# Designing a nanobody against a Boletales NAD(P)-binding domain-containing protein

The target is an NAD(P)-binding domain-containing protein from Boletales.

Target sequence: MHVLICGATGFVGKHVLLDALVDNRITKITVVARRPPSLEGSDMTHDKAVIIRKMNIIIRDDLGHWDYENDTEMVEALKDCAACIWSIGGRADDFPDPDTYERVSYTYTISAANFLCKIAQNQSHEGRHGREAQPFRFCYCSGKWADRHGKAGGGWWTWEAKTRNMKGRVEVALLSIASSAPDKFTALIFRPGGIVAGKSVKALSGITSTMAHAGLKMMPAMVIYVERVSRVLVDSSVGIRVEWQREGDGGEKKNTWESEEIMTWAVGLGV

Starting nanobody, numbered sequentially along the chain: QVQLQESGGGLVQPGGSLRLSCAASGTSRIILDMGWYRQAPGKERELVASIFFFEDTDYAESVEGRFTISRDNVKNTLYLQMNSLKPEDTAMYYCRDVYNDSWGQGTQVTVSS

Predicted starting complex, target first:
Amino acid sequence: MHVLICGATGFVGKHVLLDALVDNRITKITVVARRPPSLEGSDMTHDKAVIIRKMNIIIRDDLGHWDYENDTEMVEALKDCAACIWSIGGRADDFPDPDTYERVSYTYTISAANFLCKIAQNQSHEGRHGREAQPFRFCYCSGKWADRHGKAGGGWWTWEAKTRNMKGRVEVALLSIASSAPDKFTALIFRPGGIVAGKSVKALSGITSTMAHAGLKMMPAMVIYVERVSRVLVDSSVGIRVEWQREGDGGEKKNTWESEEIMTWAVGLGV
Amino acid sequence: QVQLQESGGGLVQPGGSLRLSCAASGTSRIILDMGWYRQAPGKERELVASIFFFEDTDYAESVEGRFTISRDNVKNTLYLQMNSLKPEDTAMYYCRDVYNDSWGQGTQVTVSS
């Protein structure tokens, strides 16, 4: 299976890349980024043959303009791509200005999703994942308090309002694209809580480690290990499961996982 | 197809320096395993230096400490900084995409008084 990873230089995305490299169900990985990812500090550096066989890195200066009609190299590279794991974006406060935040978080994501929808619509039956065709899966790393109605900051919950409203806008736009091509393209939305590194928490000692561990036990919906988020994102990219179709809704599929559901999924994978 | 083009060769005196460049064209896909090779007259082509990914470098013993392989992290451009050049370094220098076994045309380096 061929998977596209966008955001591989970020905190979540680097874990996604490493988990995808070791997943035997994934035979080809394309990374599209402005800068190459790092594999530093991983065991993968000793397995050059796997990296060369699976990984393709494409550098683009501008990720806001995915051009299906004119970027023939990108179309050729992704013509057999089955899924995308998208972790580009972040907190509004991580960007120098609102226009940059809008461009990176919304414009990049929606331009890519429209491009990938066109890729999916032009794939042959034989090019779509074996005997039964599955739609292209756009796996979006959102956030726990994403607000699809754009109302964050309008009440006593003003915390992270710009981030929450942006994530919600992206979710609505992705679901709209999926609705326009329901048999060819789907969006899978994951809303992790506060993401922490499990190794960093376990490496801490004394009171700090005890407090972080206690917080994870007492409020699991608030905080989640990045290792769990990554494994769920990778597993979701591999295929749509029958149990995601909720009964009684005319065949409408589950498309959104809250942080606790992500954690339950990861625990079921042995993470 | 990917095409490799070397540049930066020339004539230099012993103890001098040169910087070779290798530009890859025909793709924006990053070439993960690249190297510099050389062939002196009457000798077999030999590895000079290689770089895997962006940081895992290896050098022939004869050039260790004098030559530095590097690459542009954004472009498919490979470099070889050659310092303290000796007459024994006189050769045709080739850039290689190791996985696809693709070679450039070469650039001549001549170290002579």

All structures and binding outcomes here are computed predictions, not measurements.

## Round 1: Thr27Tyr and Phe54Trp

With tyrosine in place of Thr27 and tryptophan in place of Phe54, the nanobody is predicted to be a severely compromised binder. Thr27, in CDR1, has no steady contact to lose, whereas Phe54, in CDR2, rests on the target's Pro36 and Ile57. The larger rings may not fit, but the variant has no reliable pose to check this against.

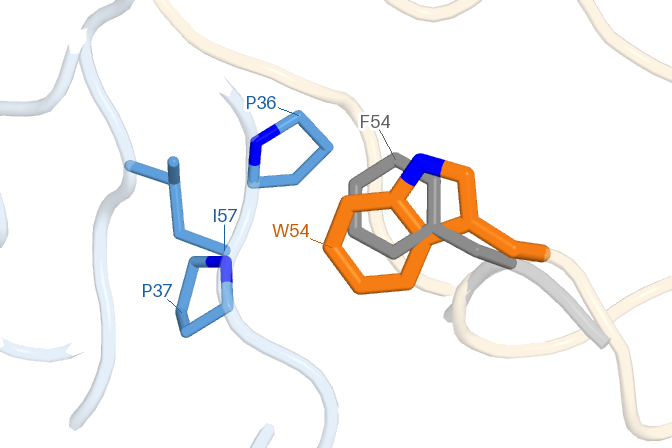
Tryptophan in place of Phe54 near the target's Pro36 and Ile57, with the old side chain gray, the new one orange and target residues blue. Throughout, dashed lines are the polar contacts of just the one model drawn; the text counts only contacts that most of the models share.

## Round 2: Gly26Glu, Arg29Ile and Phe54Tyr

With glutamate in place of Gly26, isoleucine in place of Arg29 and tyrosine in place of Phe54, modelled binding moves sharply downward. No dependable pose emerges. Gly26 has no lasting contact, but Arg29 hydrogen-bonds to the target's Asn56, which an isoleucine side chain cannot do. Tyrosine also brings a hydroxyl to a nonpolar patch. Either could contribute.

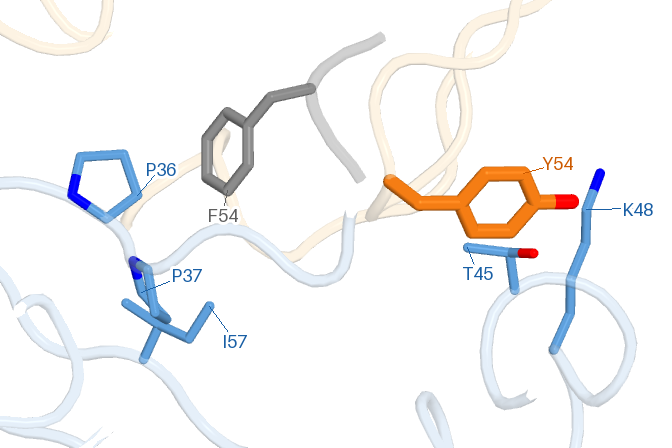
Tyrosine in place of Phe54, overlaid on the earlier pose, near the target's Pro36 and Ile57.

## Round 3: Ser28Lys, Ile30Trp and Phe52Asp

Following lysine in place of Ser28, tryptophan in place of Ile30 and aspartate in place of Phe52, the complex shows greatly impaired predicted binding. Ser28 touches the target's Glu73, Ile30 lies along its strand at Ile57 and Ile59, and Phe52 covers its helix at Lys48, Ile51 and Ile52. The new pose is uncertain, but crowding the strand or putting a charge against the helix's isoleucines could outweigh any attraction between lysine and Glu73.

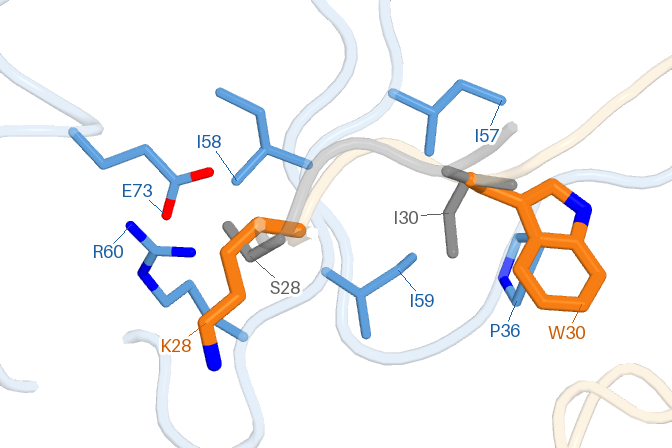
Tryptophan in place of Ile30 and lysine in place of Ser28, with the target's Ile57, Ile59 and Glu73.

## Round 4: Ser28Thr, Phe54Leu and Glu55Gly

Threonine in place of Ser28, leucine in place of Phe54 and glycine in place of Glu55 presumably make the binder superior to the starting design. Where serine only touches the target's Glu73, Thr28 hydrogen-bonds to Glu73 and Arg60 and pairs backbone to backbone with Ile59. Threonine's branched side chain favors an extended backbone, which may help this pairing.

Leu54 trades the target's Pro36 and Ile57 for Leu39, which the binder's Phe53 releases along with Pro37. Gly55 removes a negative charge near the target's Glu40, probably easing repulsion. The credit cannot be divided, and all three replacements carry forward.

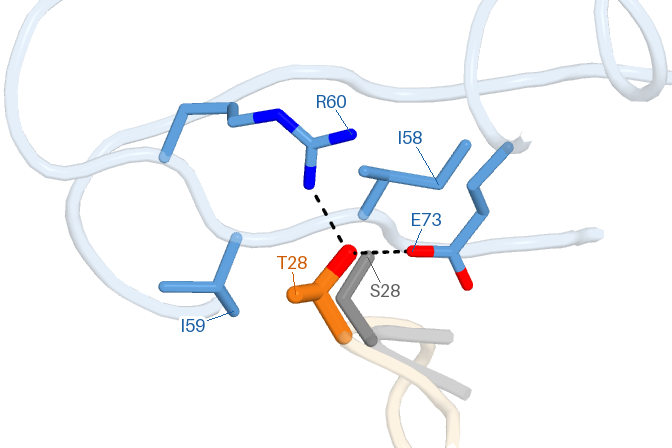
Threonine in place of Ser28 beside the target's Ile59, Arg60 and Glu73.

## Round 5: Arg29Thr, Leu32Trp and Tyr99Val

Introducing threonine in place of Arg29, tryptophan in place of Leu32 and valine in place of Tyr99 is expected to lower binding greatly. In the best design so far, Arg29 leans on the target's Asn56, Leu32 on Ile51 and Ile52, and CDR3's Tyr99 on Ile52. Tryptophan may be too bulky against this helix, though the variant cannot be placed with confidence.

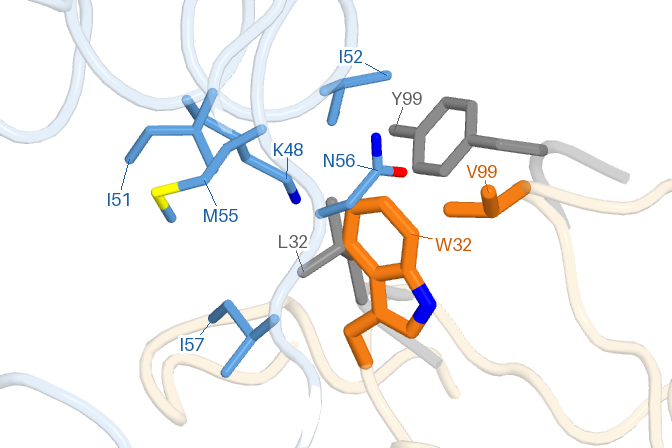
Tryptophan in place of Leu32 and valine in place of Tyr99, overlaid on the earlier pose, near the target's Ile51 and Ile52.

## Round 6: Thr27Ile, Asp33Tyr and Phe52Tyr

The variant with isoleucine in place of Thr27 and tyrosine in place of both Asp33 and Phe52 behaves in the model as a much poorer binder. Its pose is unresolved. Thr27 now hydrogen-bonds to the target's Glu73, and isoleucine lacks the necessary hydroxyl. Asp33 has no steady partner, while a hydroxyl added to Phe52 may sit badly against the target's Ile51 and Ile52.

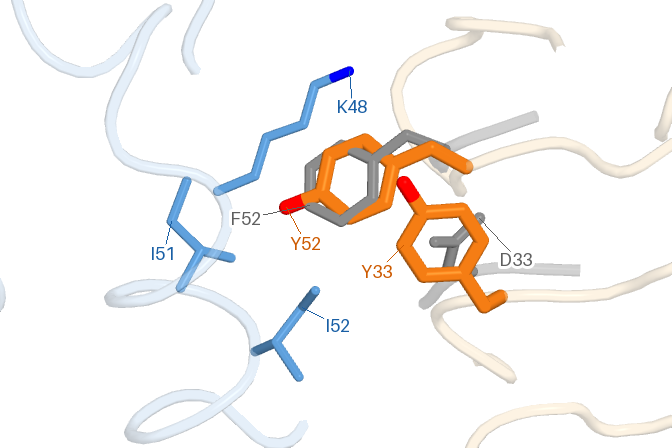
Tyrosine in place of Phe52 and Asp33, with the target's Lys48, Ile51 and Ile52.

## Round 7: Arg29Ser and Phe52Gly

Per the model, binding falls far below the best design so far with serine in place of Arg29 and glycine in place of Phe52. No convincing pose remains. Glycine strips away the ring covering the target's helix, a likely cost, and serine may be too short to preserve the contact with its Asn56.

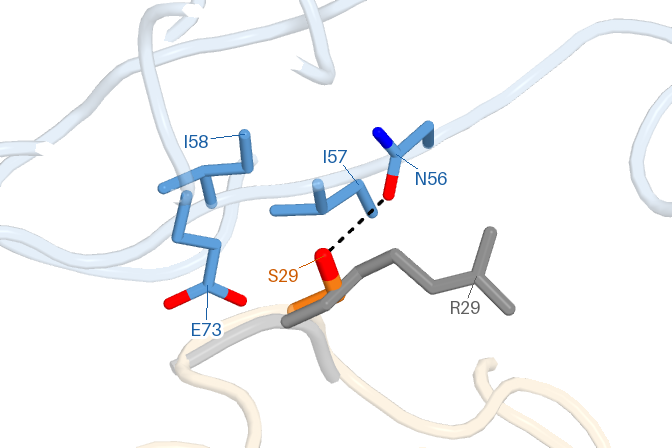
Serine in place of Arg29 near the target's Asn56 and Ile58.

## Round 8: Thr27Gly, Arg29Gln and Ile30Val

With glycine in place of Thr27, glutamine in place of Arg29 and valine in place of Ile30, predicted binding is heavily impaired. Glycine forfeits the side-chain bond to the target's Glu73, glutamine removes the charge beside its Asn56, and valine trims the group touching its Pro36, Ile57 and Ile59. Without a trustworthy pose, the cause stays open.

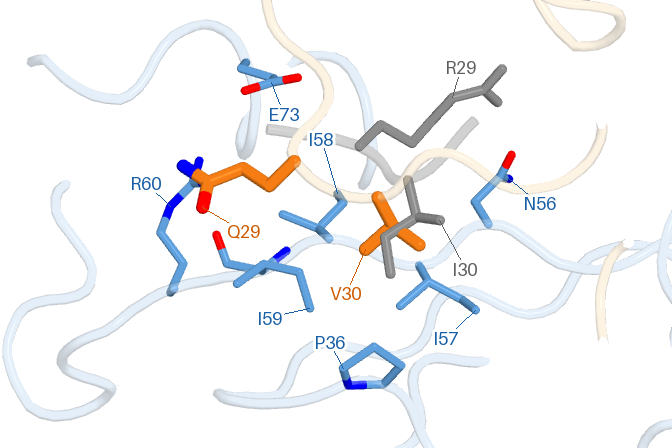
Valine in place of Ile30 and glutamine in place of Arg29, overlaid on the earlier pose, along the target's Asn56 to Arg60.

## Round 9: Leu54Val and Tyr99Phe

Valine in place of Leu54 and phenylalanine in place of Tyr99 presumably leave the binder inferior to the best design so far. Val54 keeps the target's Leu39 and adds Met44, and Phe99 still touches its Ile52. The contacts do not explain the decline.

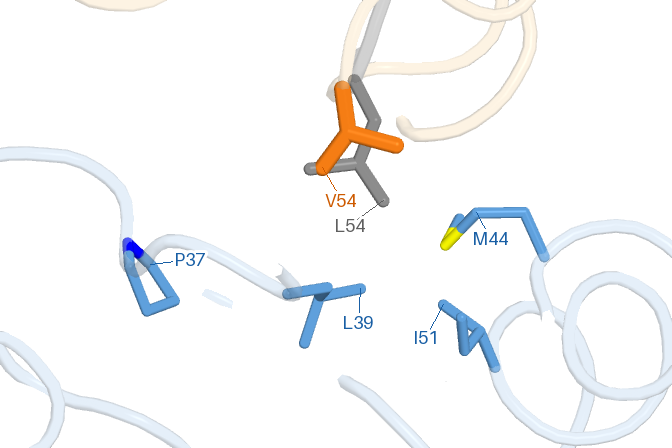
Valine in place of Leu54 near the target's Leu39 and Met44.

## Round 10: Thr27Arg, Ile30Phe, Phe52Val and Leu54Tyr

Introducing arginine in place of Thr27, phenylalanine in place of Ile30, valine in place of Phe52 and tyrosine in place of Leu54 is predicted to lower binding steeply. The pose is again unreliable. Arginine could in principle pair with the target's Glu73, but valine offers its helix less surface, and the new rings may crowd its Ile57, Ile59 and Leu39.

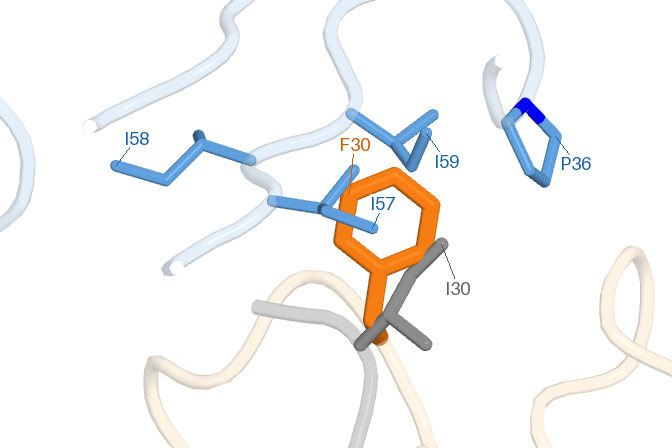
Phenylalanine in place of Ile30, overlaid on the earlier pose, beside the target's Pro36, Ile57 and Ile59.

## Round 11: Ile30Val, Asp33Leu, Asp56Glu and Val98Glu

With valine in place of Ile30, leucine in place of Asp33, and glutamate in place of both Asp56 and Val98, the nanobody is modelled as an improved binder. Leu33 reaches the target's Ile52, a hydrophobic contact that aspartate does not make. Glu56, one carbon longer than aspartate, restores a salt bridge to the target's Lys48 that is present at the start but absent after round 4. These two gains plausibly help, though neither is isolated.

Val30 loses the target's Pro36 but keeps Ile57, Ile59 and the backbone bond, so valine alone is unlikely to explain round 8. Position 98 makes no steady contact before or after. All four replacements carry forward.

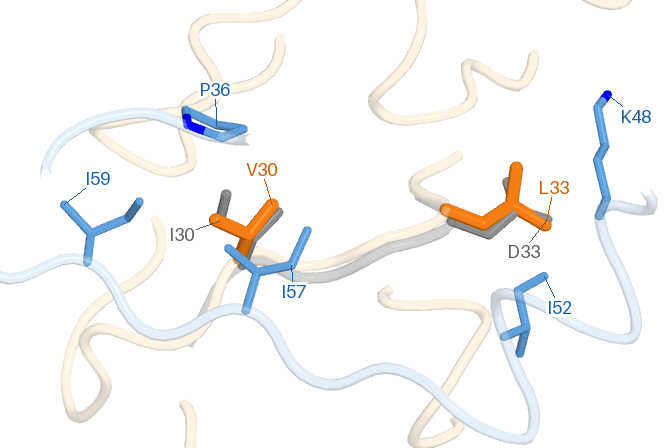
Valine in place of Ile30 and leucine in place of Asp33, with the target's Ile52, Ile57 and Ile59.

## Round 12: Thr27Leu, Leu32Gln, Leu54Ile and Tyr99Thr

Computed binding drops far below the best design so far with leucine in place of Thr27, glutamine in place of Leu32, isoleucine in place of Leu54 and threonine in place of Tyr99. Leu27 loses the hydrogen bond and only grazes the target's Glu73. Gln32 bonds to the target's backbone at Ile52 and Met55 but gives up Ile57. Ile54 adds the target's Thr45 to Leu39, while Thr99 scarcely reaches Ile52. The new contacts apparently cannot repay the losses.

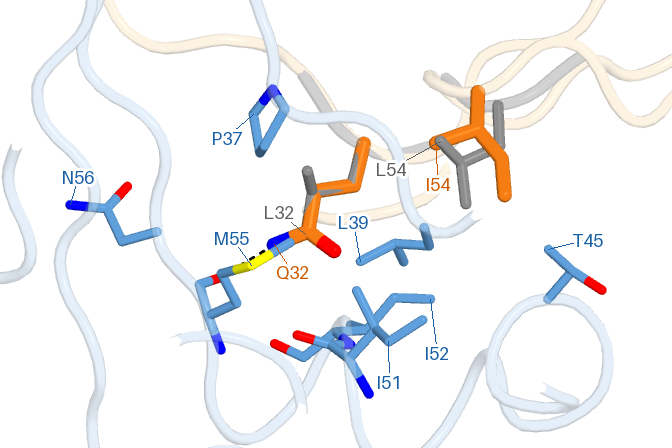
Glutamine in place of Leu32 and isoleucine in place of Leu54, with the target's Leu39, Thr45, Ile52 and Met55.

## Round 13: Phe53Leu, Leu54Thr and Tyr99Gly

Following leucine in place of Phe53, threonine in place of Leu54 and glycine in place of Tyr99, the complex shows weaker predicted binding. Phe53 spans the target's Pro36, Ile51, Met55 and Ile57, whereas leucine retains only Ile57. Thr54 keeps the target's Leu39, and Gly99 leaves its Ile52. Losing the broad aromatic contact at position 53 is a likely cause.

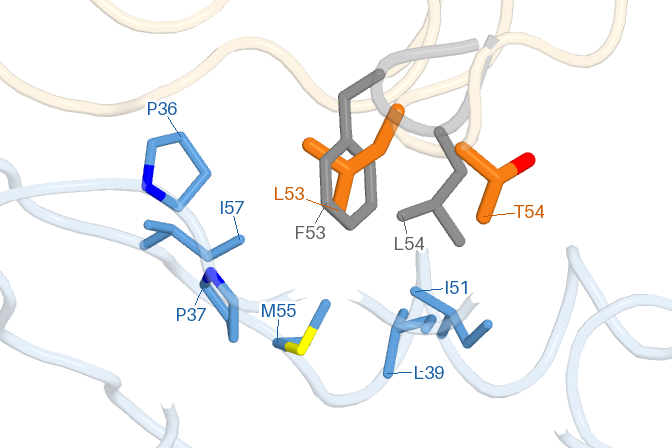
Leucine in place of Phe53 and threonine in place of Leu54, with the target's Pro36, Leu39, Ile51, Met55 and Ile57.

## Round 14: Tyr99Glu and Asp101Gly

Glutamate in place of Tyr99 and glycine in place of Asp101 presumably make the binder superior to the best design so far. Tyrosine's contact with the target's Ile52 disappears, and neither new CDR3 residue holds a steady contact, so the contacts leave the gain unexplained. The tyrosine appears dispensable here, and both replacements are kept.

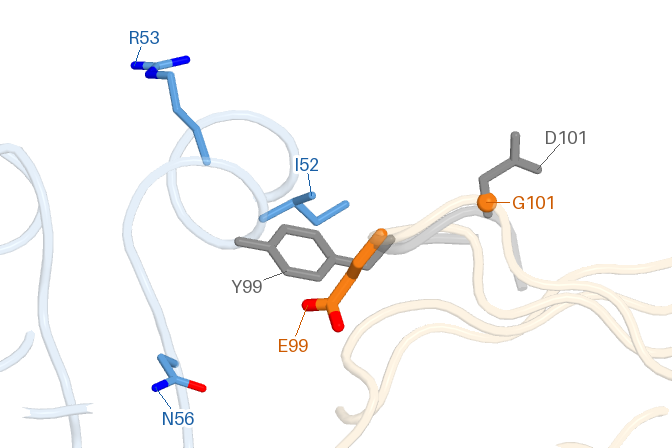
Glutamate in place of Tyr99 and glycine in place of Asp101, with the target's Ile52, Arg53 and Asn56.

## The final design

The best design overall combines rounds 4, 11 and 14. It is predicted to bind far better than the start, with moderate confidence in the modelled interface.

Final sequence: QVQLQESGGGLVQPGGSLRLSCAASGTTRVILLMGWYRQAPGKERELVASIFFLGETDYAESVEGRFTISRDNVKNTLYLQMNSLKPEDTAMYYCRDEENGSWGQGTQVTVSS

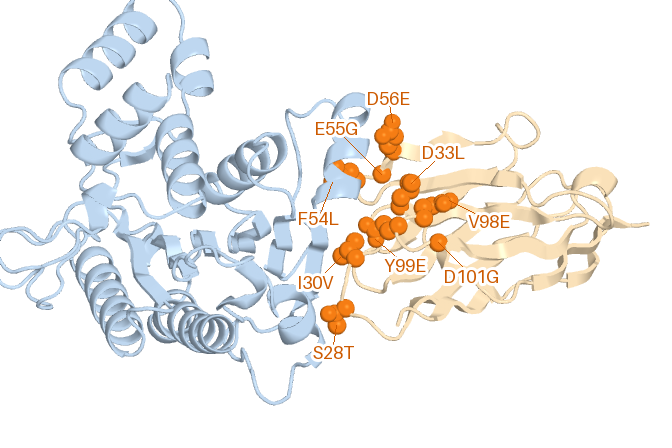
The final complex, with the target pale blue, the binder pale orange and side chains that differ from the start as orange spheres.

## What the target wants

The predictions favor an interface carried by CDR1 and CDR2. Along the target's strand, they favor threonine at binder positions 27 and 28, both bonding to the target's Glu73, with Thr28 also engaging Arg60. A compact, branched residue at position 30 suits the target's Ile57 and Ile59.

The hydrophobic surface around the target's Ile51, Ile52, Met55 and Ile57 suits leucine at binder positions 32 and 33 and phenylalanine at 52 and 53. At the edge, the predictions favor Leu54 against the target's Leu39, no negative charge at 55, and Glu56 opposite the target's Lys48.

They disfavor large rings at binder positions 30 and 32, tyrosine or tryptophan at 54, and smaller or more polar substitutes for Phe52 and Phe53. Every variant that replaces Thr27 or Arg29 also fares poorly, although Arg29 has no steady contact in the final model. Because each round changes several residues, these preferences remain inferences from combinations.